Designing a minibinder against a bacterial sugar O-acetyltransferase

The target is a bacterial sugar O-acetyltransferase, or possibly one domain of it. The binder is a helical protein of 63 residues.

Target sequence: MLINFLKRYSYKQILLLFIEDHLQFLLGPLPSYEGIIARRLMYKIFLKLGKGSIIYHHVIFTHGFNIKIGNYFSPNCGTHIDGRGGVEIGDYVLIGPNVFIASSNHVVRTREPRINFPHIPKPTYIGSNVWIGANTVVCPGVKIGDNSIVAAGSIVTKDVAHNVIVAGNPARVTRTF

Starting binder: SREERFQLAVEALKKAKSPQEFMAAASPVMFHSSPEEGRRVFREQARVAPSPDFRDIARAFLS

Modelled complex:
């Protein structure tokens, strides 16, 4: 268990995982505008994060060294972005509360313990001017095009074109512009 | 300043001639406003915007 963890990461990555865990423990719960300012400034230590972010309290980034985010990013509380397989996010992306953005799957073997399943990296991409509604799951490897809206409560299992609204589980196009 | 970016985004939203232009302005409107102020803008657009597509986009931001 611990040996497999150490084999997966470089020493620099282990240091960055330590930093992201502690910074998020200390700064993640901070409410109000002072919390937003603290996270905007200090989260750049473990994230590639553009200017002007509004990161609400209790937003969690994991594997931040594999996450790249543009300008004017706004994830709401309870949202989790996992960069294990890579996540890239453009400019002016608004994310509602309790959204999960994944970037890896386990290889599923029905006769083996789950802890032995290797991760399959599936980089996830979100364009610019995208709004992702509350309680949405973005599955690994999904590409969401520019100027698109993912309605609240959606499960996005396939790529989303640019200039659409998608909704549902699984998410389907409901409007094209 | 934030207020200036907000007013420019609202102007761009009102001047939009396509759903793409409207959507491109919508995210900055929400980003640079207080939540109440942004929702007020989109409530108005949901009622009065000239295109059904613009009204649907505005409603989506209101969830």
């Amino acid at each position: 268990m611990l040996i497999n963890f150490l084999k997966r990461y470089s020493y620099k990555q282990i240091l960055l995982l330590f930093i992201e865990d502690h910074l998020q423990f200390l700064l993640g719960p901070l409410p109000s505008y002072e919390g937003i300012i603290a996270r905007r400034l200090m989260y750049k230590i473990f994230l590639k994060l553009g200017k002007g972010s509004i990161i609400y309290h209790h937003v969690i980034f994991t594997h931040g060294f594999n996450i790249k985010i543009g300008n004017y990013f706004s994830p709401n509380c309870g949202t989790h972005i996992d960069g294990r397989g890579g996540v890239e996010i453009g400019d002016y992306v608004l994310i509602g509360p309790n959204v999960f953005i994944a970037s890896s799957n386990h290889v599923v073997r029905t006769r083996e313990p789950r802890i032995n399943f290797p991760h399959i990296p599936k980089p996830t991409y979100i364009g610019s001017n995208v709004w992702i509604g509350a309680n949405t799951v973005v599955c690994p490897g999904v590409k969401i095009g520019d100027n698109s809206i993912v309605a609240a409560g959606s499960i996005v299992t396939k790529d989303v074109a640019h200039n659409v609204i998608v909704a549902g589980n699984p998410a389907r196009v409901t409007r094209t512009f | 300043s934030r207020e200036e970016r907000f007013q420019l985004a609202v102007e761009a939203l009102k001047k939009a001639k396509s759903p793409q232009e409207f959507m491109a302005a919508a995210s900055p409107v929400m980003f640079h406003s207080s939540p109440e102020e942004g929702r007020r803008v989109f409530r108005e657009q949901a009622r009065v915007a000239p295109s059904p597509d613009f009204r649907d986009i505005a409603r989506a931001f209101l969830s």

The site spans strands and loops of the target, from Ile54, Tyr72, Tyr92 and Leu94 past Trp131 and Ile149 to Arg175 and Phe177. The binder meets it with its second and fourth helices. All structures and outcomes here come from computation, and none has been checked by experiment. Each candidate is made from the best design so far and compared with it.

Candidate 1. Ala60, in the binder's fourth helix, packs against the target's Ile149. What happens with tyrosine in its place? Prediction: Affinity is essentially unchanged, and alanine stays. The ring adds contacts with the target's Ala151 and Ile165, while binder His32 stops packing on target Tyr92. Touching more of the target need not bring a net gain.

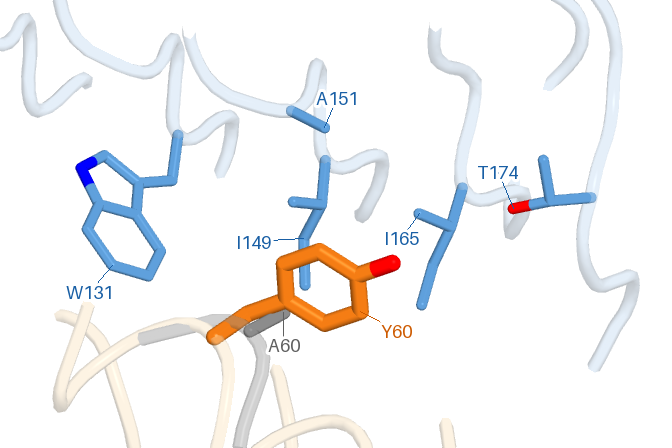
Tyrosine in place of Ala60 near the target's Ile149, Ala151 and Ile165, with the old side chain gray, the new one orange and target residues blue. Only one of the repeated predictions is pictured each time, with dashes for its possible hydrogen bonds; the description keeps to bonds found in a majority of the models.

Candidate 2. Met30, in the binder's second helix, only grazes the target's Leu94. How does tyrosine fare there? Prediction: The candidate ranks worse and is dropped. It yields no reliable pose, so the cause is uncertain, though a rigid ring may fit less easily than a flexible chain.

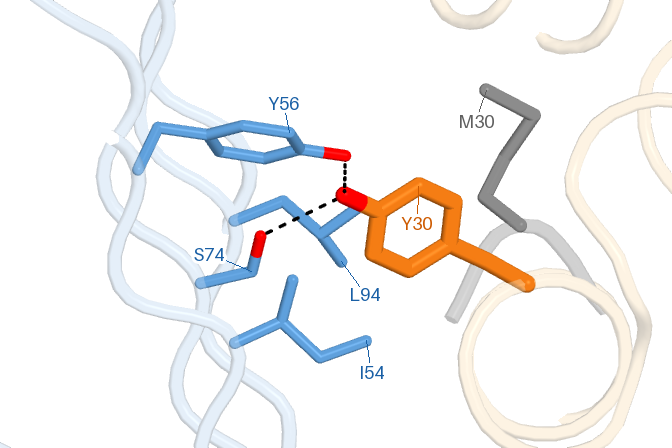
Tyrosine in place of Met30, with the target's Ile54, Tyr56, Ser74 and Leu94.

Candidate 3. The second helix's His32 rests against the target's Tyr72 and Tyr92 and hydrogen-bonds to the latter. What does tryptophan do here? Prediction: Affinity rises, and Trp32 is carried forward. It keeps the Tyr72 contact and the hydrogen bond, although packing on Tyr92 is lost, as is binder Phe31's contact with target Phe73. The broader ring may cover Tyr72 better while still offering an NH donor.

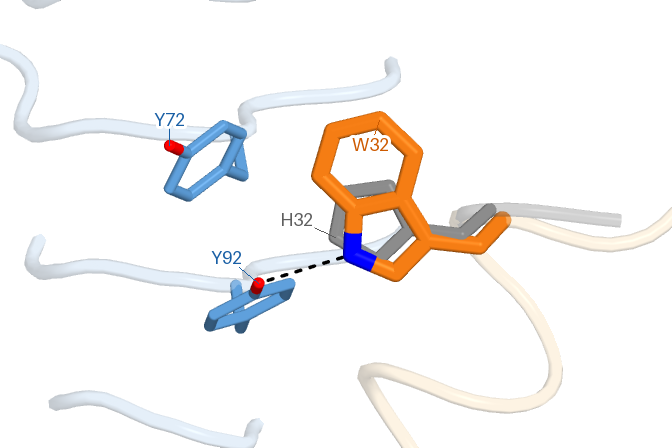
Tryptophan in place of His32, beside the target's Tyr72 and Tyr92.

Candidate 4. Asp56, in the fourth helix, packs against the target's Arg175 and forms a salt bridge with it. What follows from glutamate in its place? Prediction: The ranking hardly moves, so aspartate remains. Glu56 still touches Arg175 but loses the salt bridge. Its negative charge may go on attracting the arginine without that close pairing.

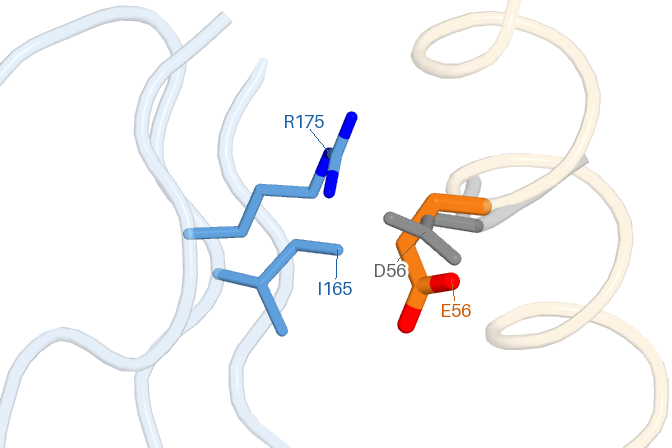
Glutamate in place of Asp56, with the target's Ile165 and Arg175.

Candidate 5. Phe31, in the second helix, sits among the target's Ile54, Tyr72, Ser74, Tyr92 and Leu94. What is the effect of methionine here? Prediction: The substitution is expected to reduce affinity and is not kept. Met31 loses Tyr92 and Leu94; binder Ser27 also leaves target Asn129, and Trp32 loses its hydrogen bond. A slender chain probably cannot span this patch as the ring does.

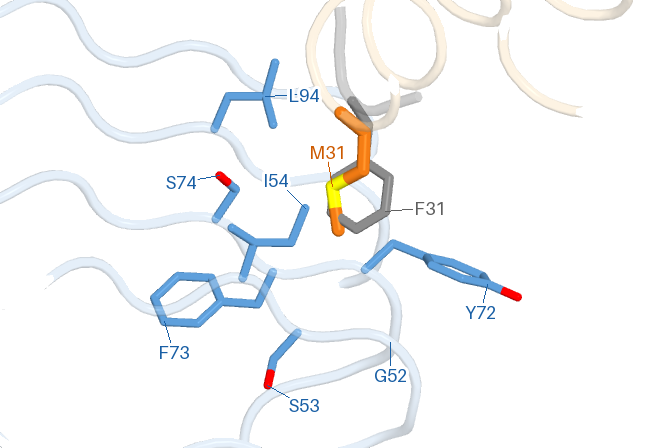
Methionine in place of Phe31, among target residues including Ile54, Tyr72, Ser74 and Leu94.

Candidate 6. The second helix's Met23 lies against the target's Asn147, Ile149 and Phe177. How does glutamine compare? Prediction: Affinity falls sharply, and methionine stays. No trustworthy pose emerges. The side chains are similar in length, so a likely problem is placing a polar amide against the hydrophobic Ile149 and Phe177.

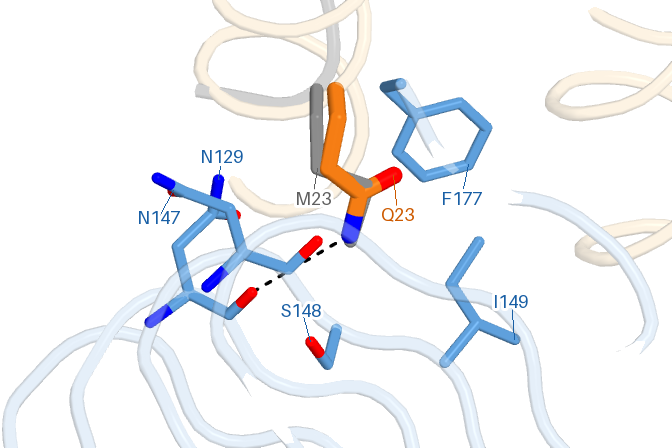
Glutamine in place of Met23, near the target's Asn147, Ile149 and Phe177.

Candidate 7. Pro28, within the second helix, packs on the target's Tyr92. What happens with arginine in its place? Prediction: This candidate ranks far better and becomes the best design so far. Arg28 keeps the Tyr92 contact and adds a hydrogen bond to the target's Asn129. Its long chain seems suited to lying along the ring while its polar tip reaches a partner. Removing proline may also steady the helix.

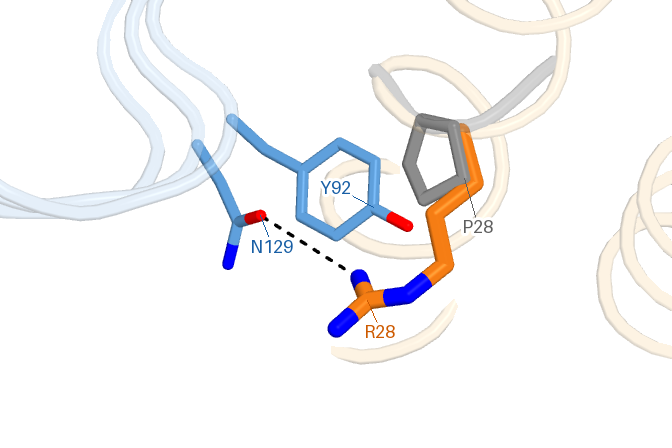
Arginine in place of Pro28, with the target's Tyr92 and Asn129.

Candidate 8. Binder Asp56 still forms its salt bridge with the target's Arg175. What does asparagine do there? Prediction: Affinity falls, and aspartate is retained. Asn56 touches Arg175 without a salt bridge, while binder Met23 picks up a contact with target Phe177. Glutamate also lost the bridge, at no clear cost, which suggests that the negative charge is what matters.

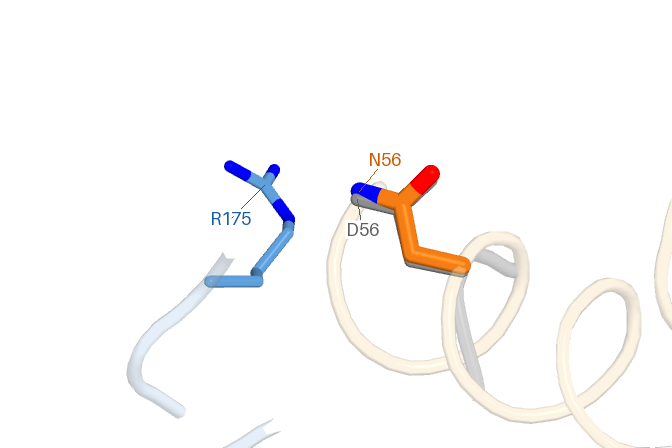
Asparagine in place of Asp56, beside the target's Arg175.

Candidate 9. Ser27, in the second helix, touches the target's Asn129. How does glycine fare in its place? Prediction: A large drop in affinity is expected, so the substitution is discarded. Gly27 loses Asn129 and only brushes the target's Leu94. Having no side chain, glycine probably leaves a gap, and its flexibility may loosen the helix.

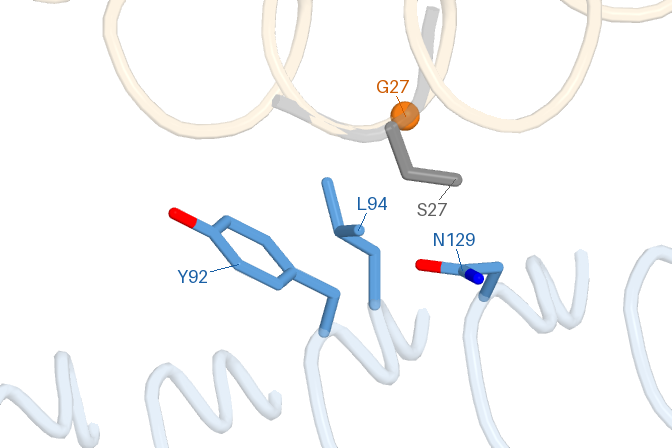
Glycine in place of Ser27, with the target's Tyr92, Leu94 and Asn129.

Candidate 10. Pro19, in the second helix, packs on the target's Phe177, and binder Asp56 pairs with target Arg175. What follows from phenylalanine in place of Pro19 together with glycine in place of Asp56? Prediction: The pair ranks far worse, and neither is kept. The pose is too uncertain to interpret. Lost charge at 56 or crowding at 19 could contribute, but their effects cannot be separated.

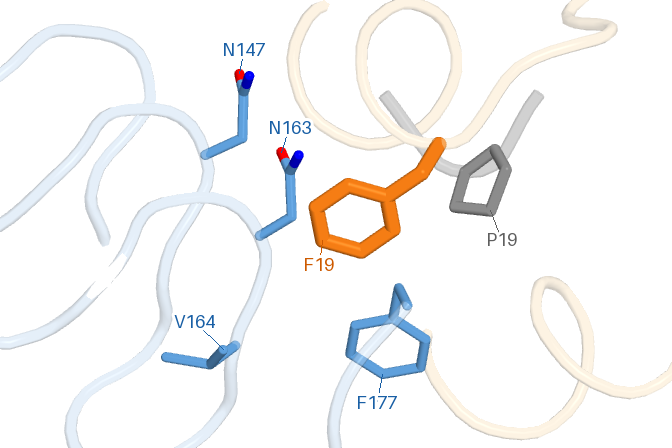
Phenylalanine in place of Pro19, near the target's Asn147, Asn163, Val164 and Phe177.

Candidate 11. Binder Ala60 rests on the target's Ile149. What is the effect of phenylalanine here? Prediction: Affinity declines, and alanine stays. Phe60 touches Ile149 and Ile165 but lacks tyrosine's contact with Ala151. Neither ring improves on alanine, so extra bulk seems to offer little, though the contacts do not clearly explain why phenylalanine does worse.

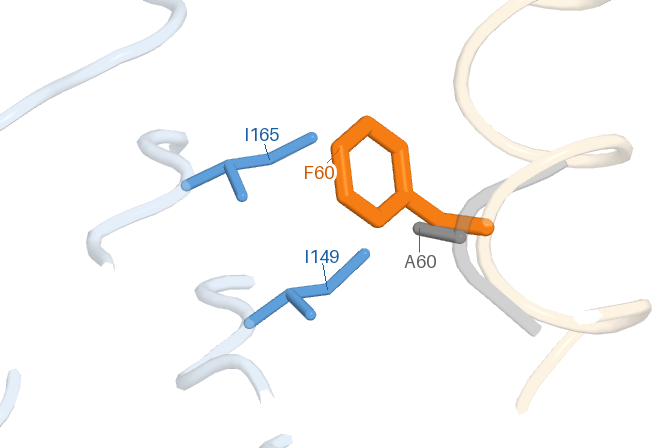
Phenylalanine in place of Ala60, with the target's Ile149 and Ile165.

Candidate 12. Binder Ser27 touches the target's Asn129, and binder Met30 grazes its Leu94. What happens with valine in place of Ser27 and lysine in place of Met30? Prediction: Together they are expected to enhance affinity, and both are carried forward. Val27 keeps the Asn129 contact, Lys30 packs on the target's Leu94 and Trp131, and binder Met23 gains contact with Phe177. Valine may fill the space better, and lysine's hydrocarbon stem can lie along an aromatic ring, but neither can be credited alone.

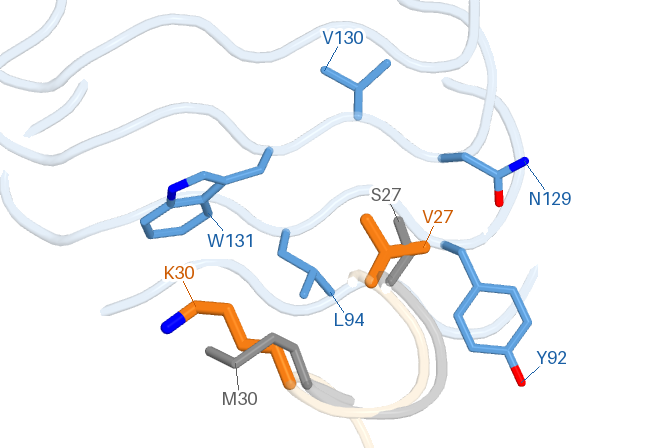
Valine in place of Ser27 and lysine in place of Met30, with the target's Tyr92, Leu94, Asn129 and Trp131.

Candidate 13. Binder Phe31 contacts the target's Ile54, Tyr72, Ser74, Tyr92 and Leu94. How does histidine compare? Prediction: It ranks worse, and phenylalanine remains. His31 keeps all of these but Ser74 and hydrogen-bonds to the target backbone at Gly52 and Tyr72. Those bonds apparently do not repay the cost of burying a smaller, more polar ring in a largely hydrophobic patch.

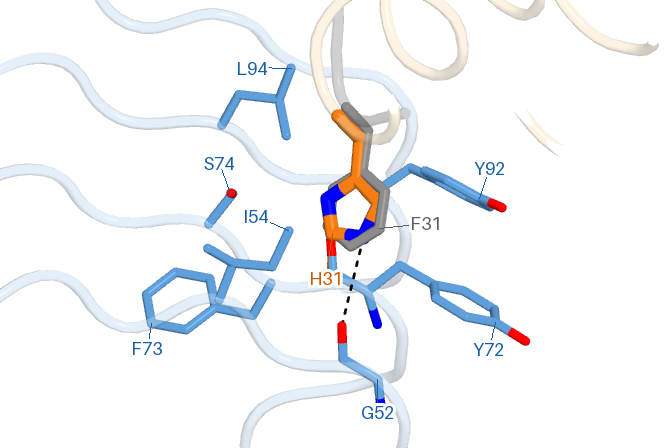
Histidine in place of Phe31, among target residues including Gly52, Ile54, Tyr72, Tyr92 and Leu94.

Candidate 14. Phe61, in the fourth helix, packs against the target's Trp131 and Ile149. What does methionine do here? Prediction: Affinity rises, and Met61 joins the best design so far. It keeps both partners, and neighboring binder Ala60 now reaches the target's Ile165. The flexible chain may let this helix settle more closely on the surface.

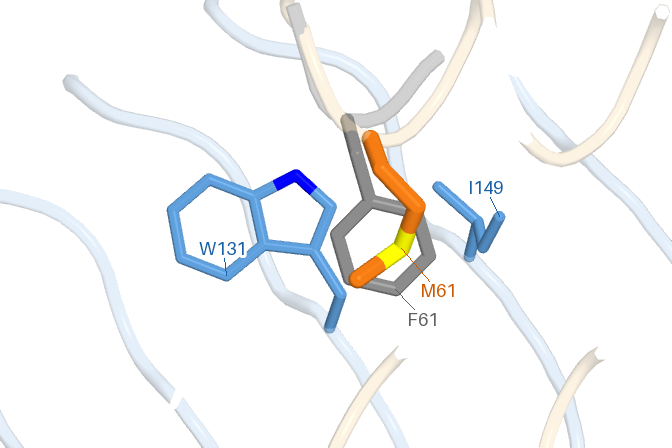
Methionine in place of Phe61, beside the target's Trp131 and Ile149.

Candidate 15. Binder Val27 packs on the target's Tyr92 and Asn129, while Arg28 packs on Tyr92 and hydrogen-bonds to Asn129. What follows from serine in place of Val27 and proline in place of Arg28? Prediction: Affinity falls steeply, and both substitutions are rejected. Each new residue touches Tyr92, and Ser27 hydrogen-bonds to the target's Trp131, but neither reaches Asn129. Candidate 7 suggests that losing arginine explains much of the drop, though serine's share is unknown.

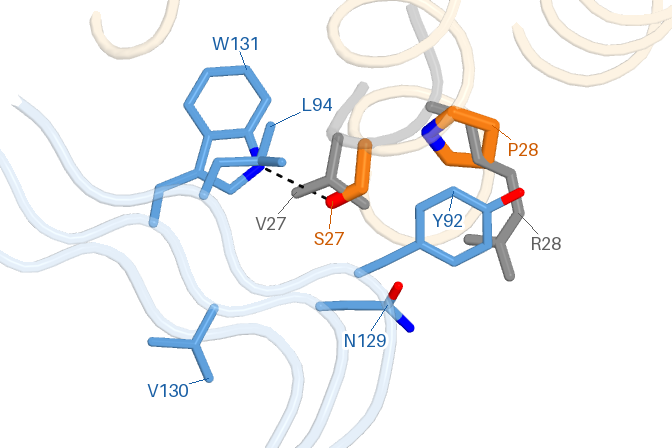
Serine in place of Val27 and proline in place of Arg28, with the target's Tyr92, Asn129 and Trp131.

Candidate 16. Binder Arg28 lies on the target's Tyr92 and hydrogen-bonds to its Asn129. How does alanine fare in its place? Prediction: The candidate ranks far worse, with no dependable pose, and arginine stays. Alanine suits helices well, so arginine's advantage over proline probably comes from its side chain and not simply from a more regular backbone.

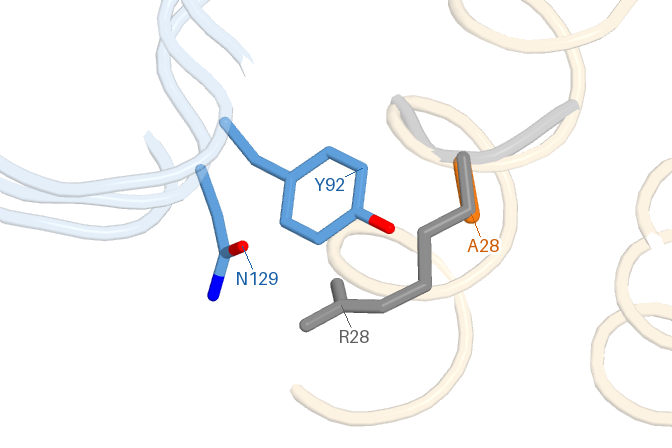
Alanine in place of Arg28, overlaid on the earlier design's pose with the target's Tyr92 and Asn129.

The best design overall is candidate 14, which carries Val27, Arg28, Lys30, Trp32 and Met61. It ranks far better than the starting binder, and its interface is predicted with confidence.

Final binder: SREERFQLAVEALKKAKSPQEFMAAAVRVKFWSSPEEGRRVFREQARVAPSPDFRDIARAMLS

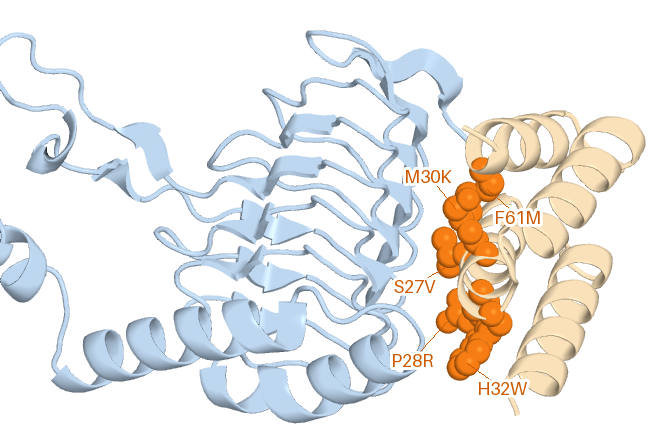
The whole final complex, with the target pale blue, the binder pale orange and side chains that differ from the start as orange spheres.

On the binder's second helix, the predictions favor arginine at 28, reaching past the target's Tyr92 to Asn129, and hydrophobic side chains at two other positions: phenylalanine at 31 in the patch around Ile54 and Leu94, and methionine at 23 against Ile149 and Phe177. Position 32 prefers tryptophan, a broad ring with a hydrogen-bond donor, beside the target's tyrosines. Valine at 27 and lysine at 30 are supported as a pair.

On the fourth helix, they favor a negative charge at 56 facing the target's Arg175, flexible methionine at 61 against Trp131 and Ile149, and alanine at 60, where rings bring no gain. Binder Pro19, Gln20, Asp53 and Ile57 also meet the target around Phe177 and Arg175, but none is tested on its own.

The predictions argue against glutamine at 23, glycine at 27, proline or alanine at 28, tyrosine at 30, methionine or histidine at 31, asparagine at 56 and phenylalanine at 60. Across this site, they favor matching each side chain's shape and polarity to its patch over simply adding contacts.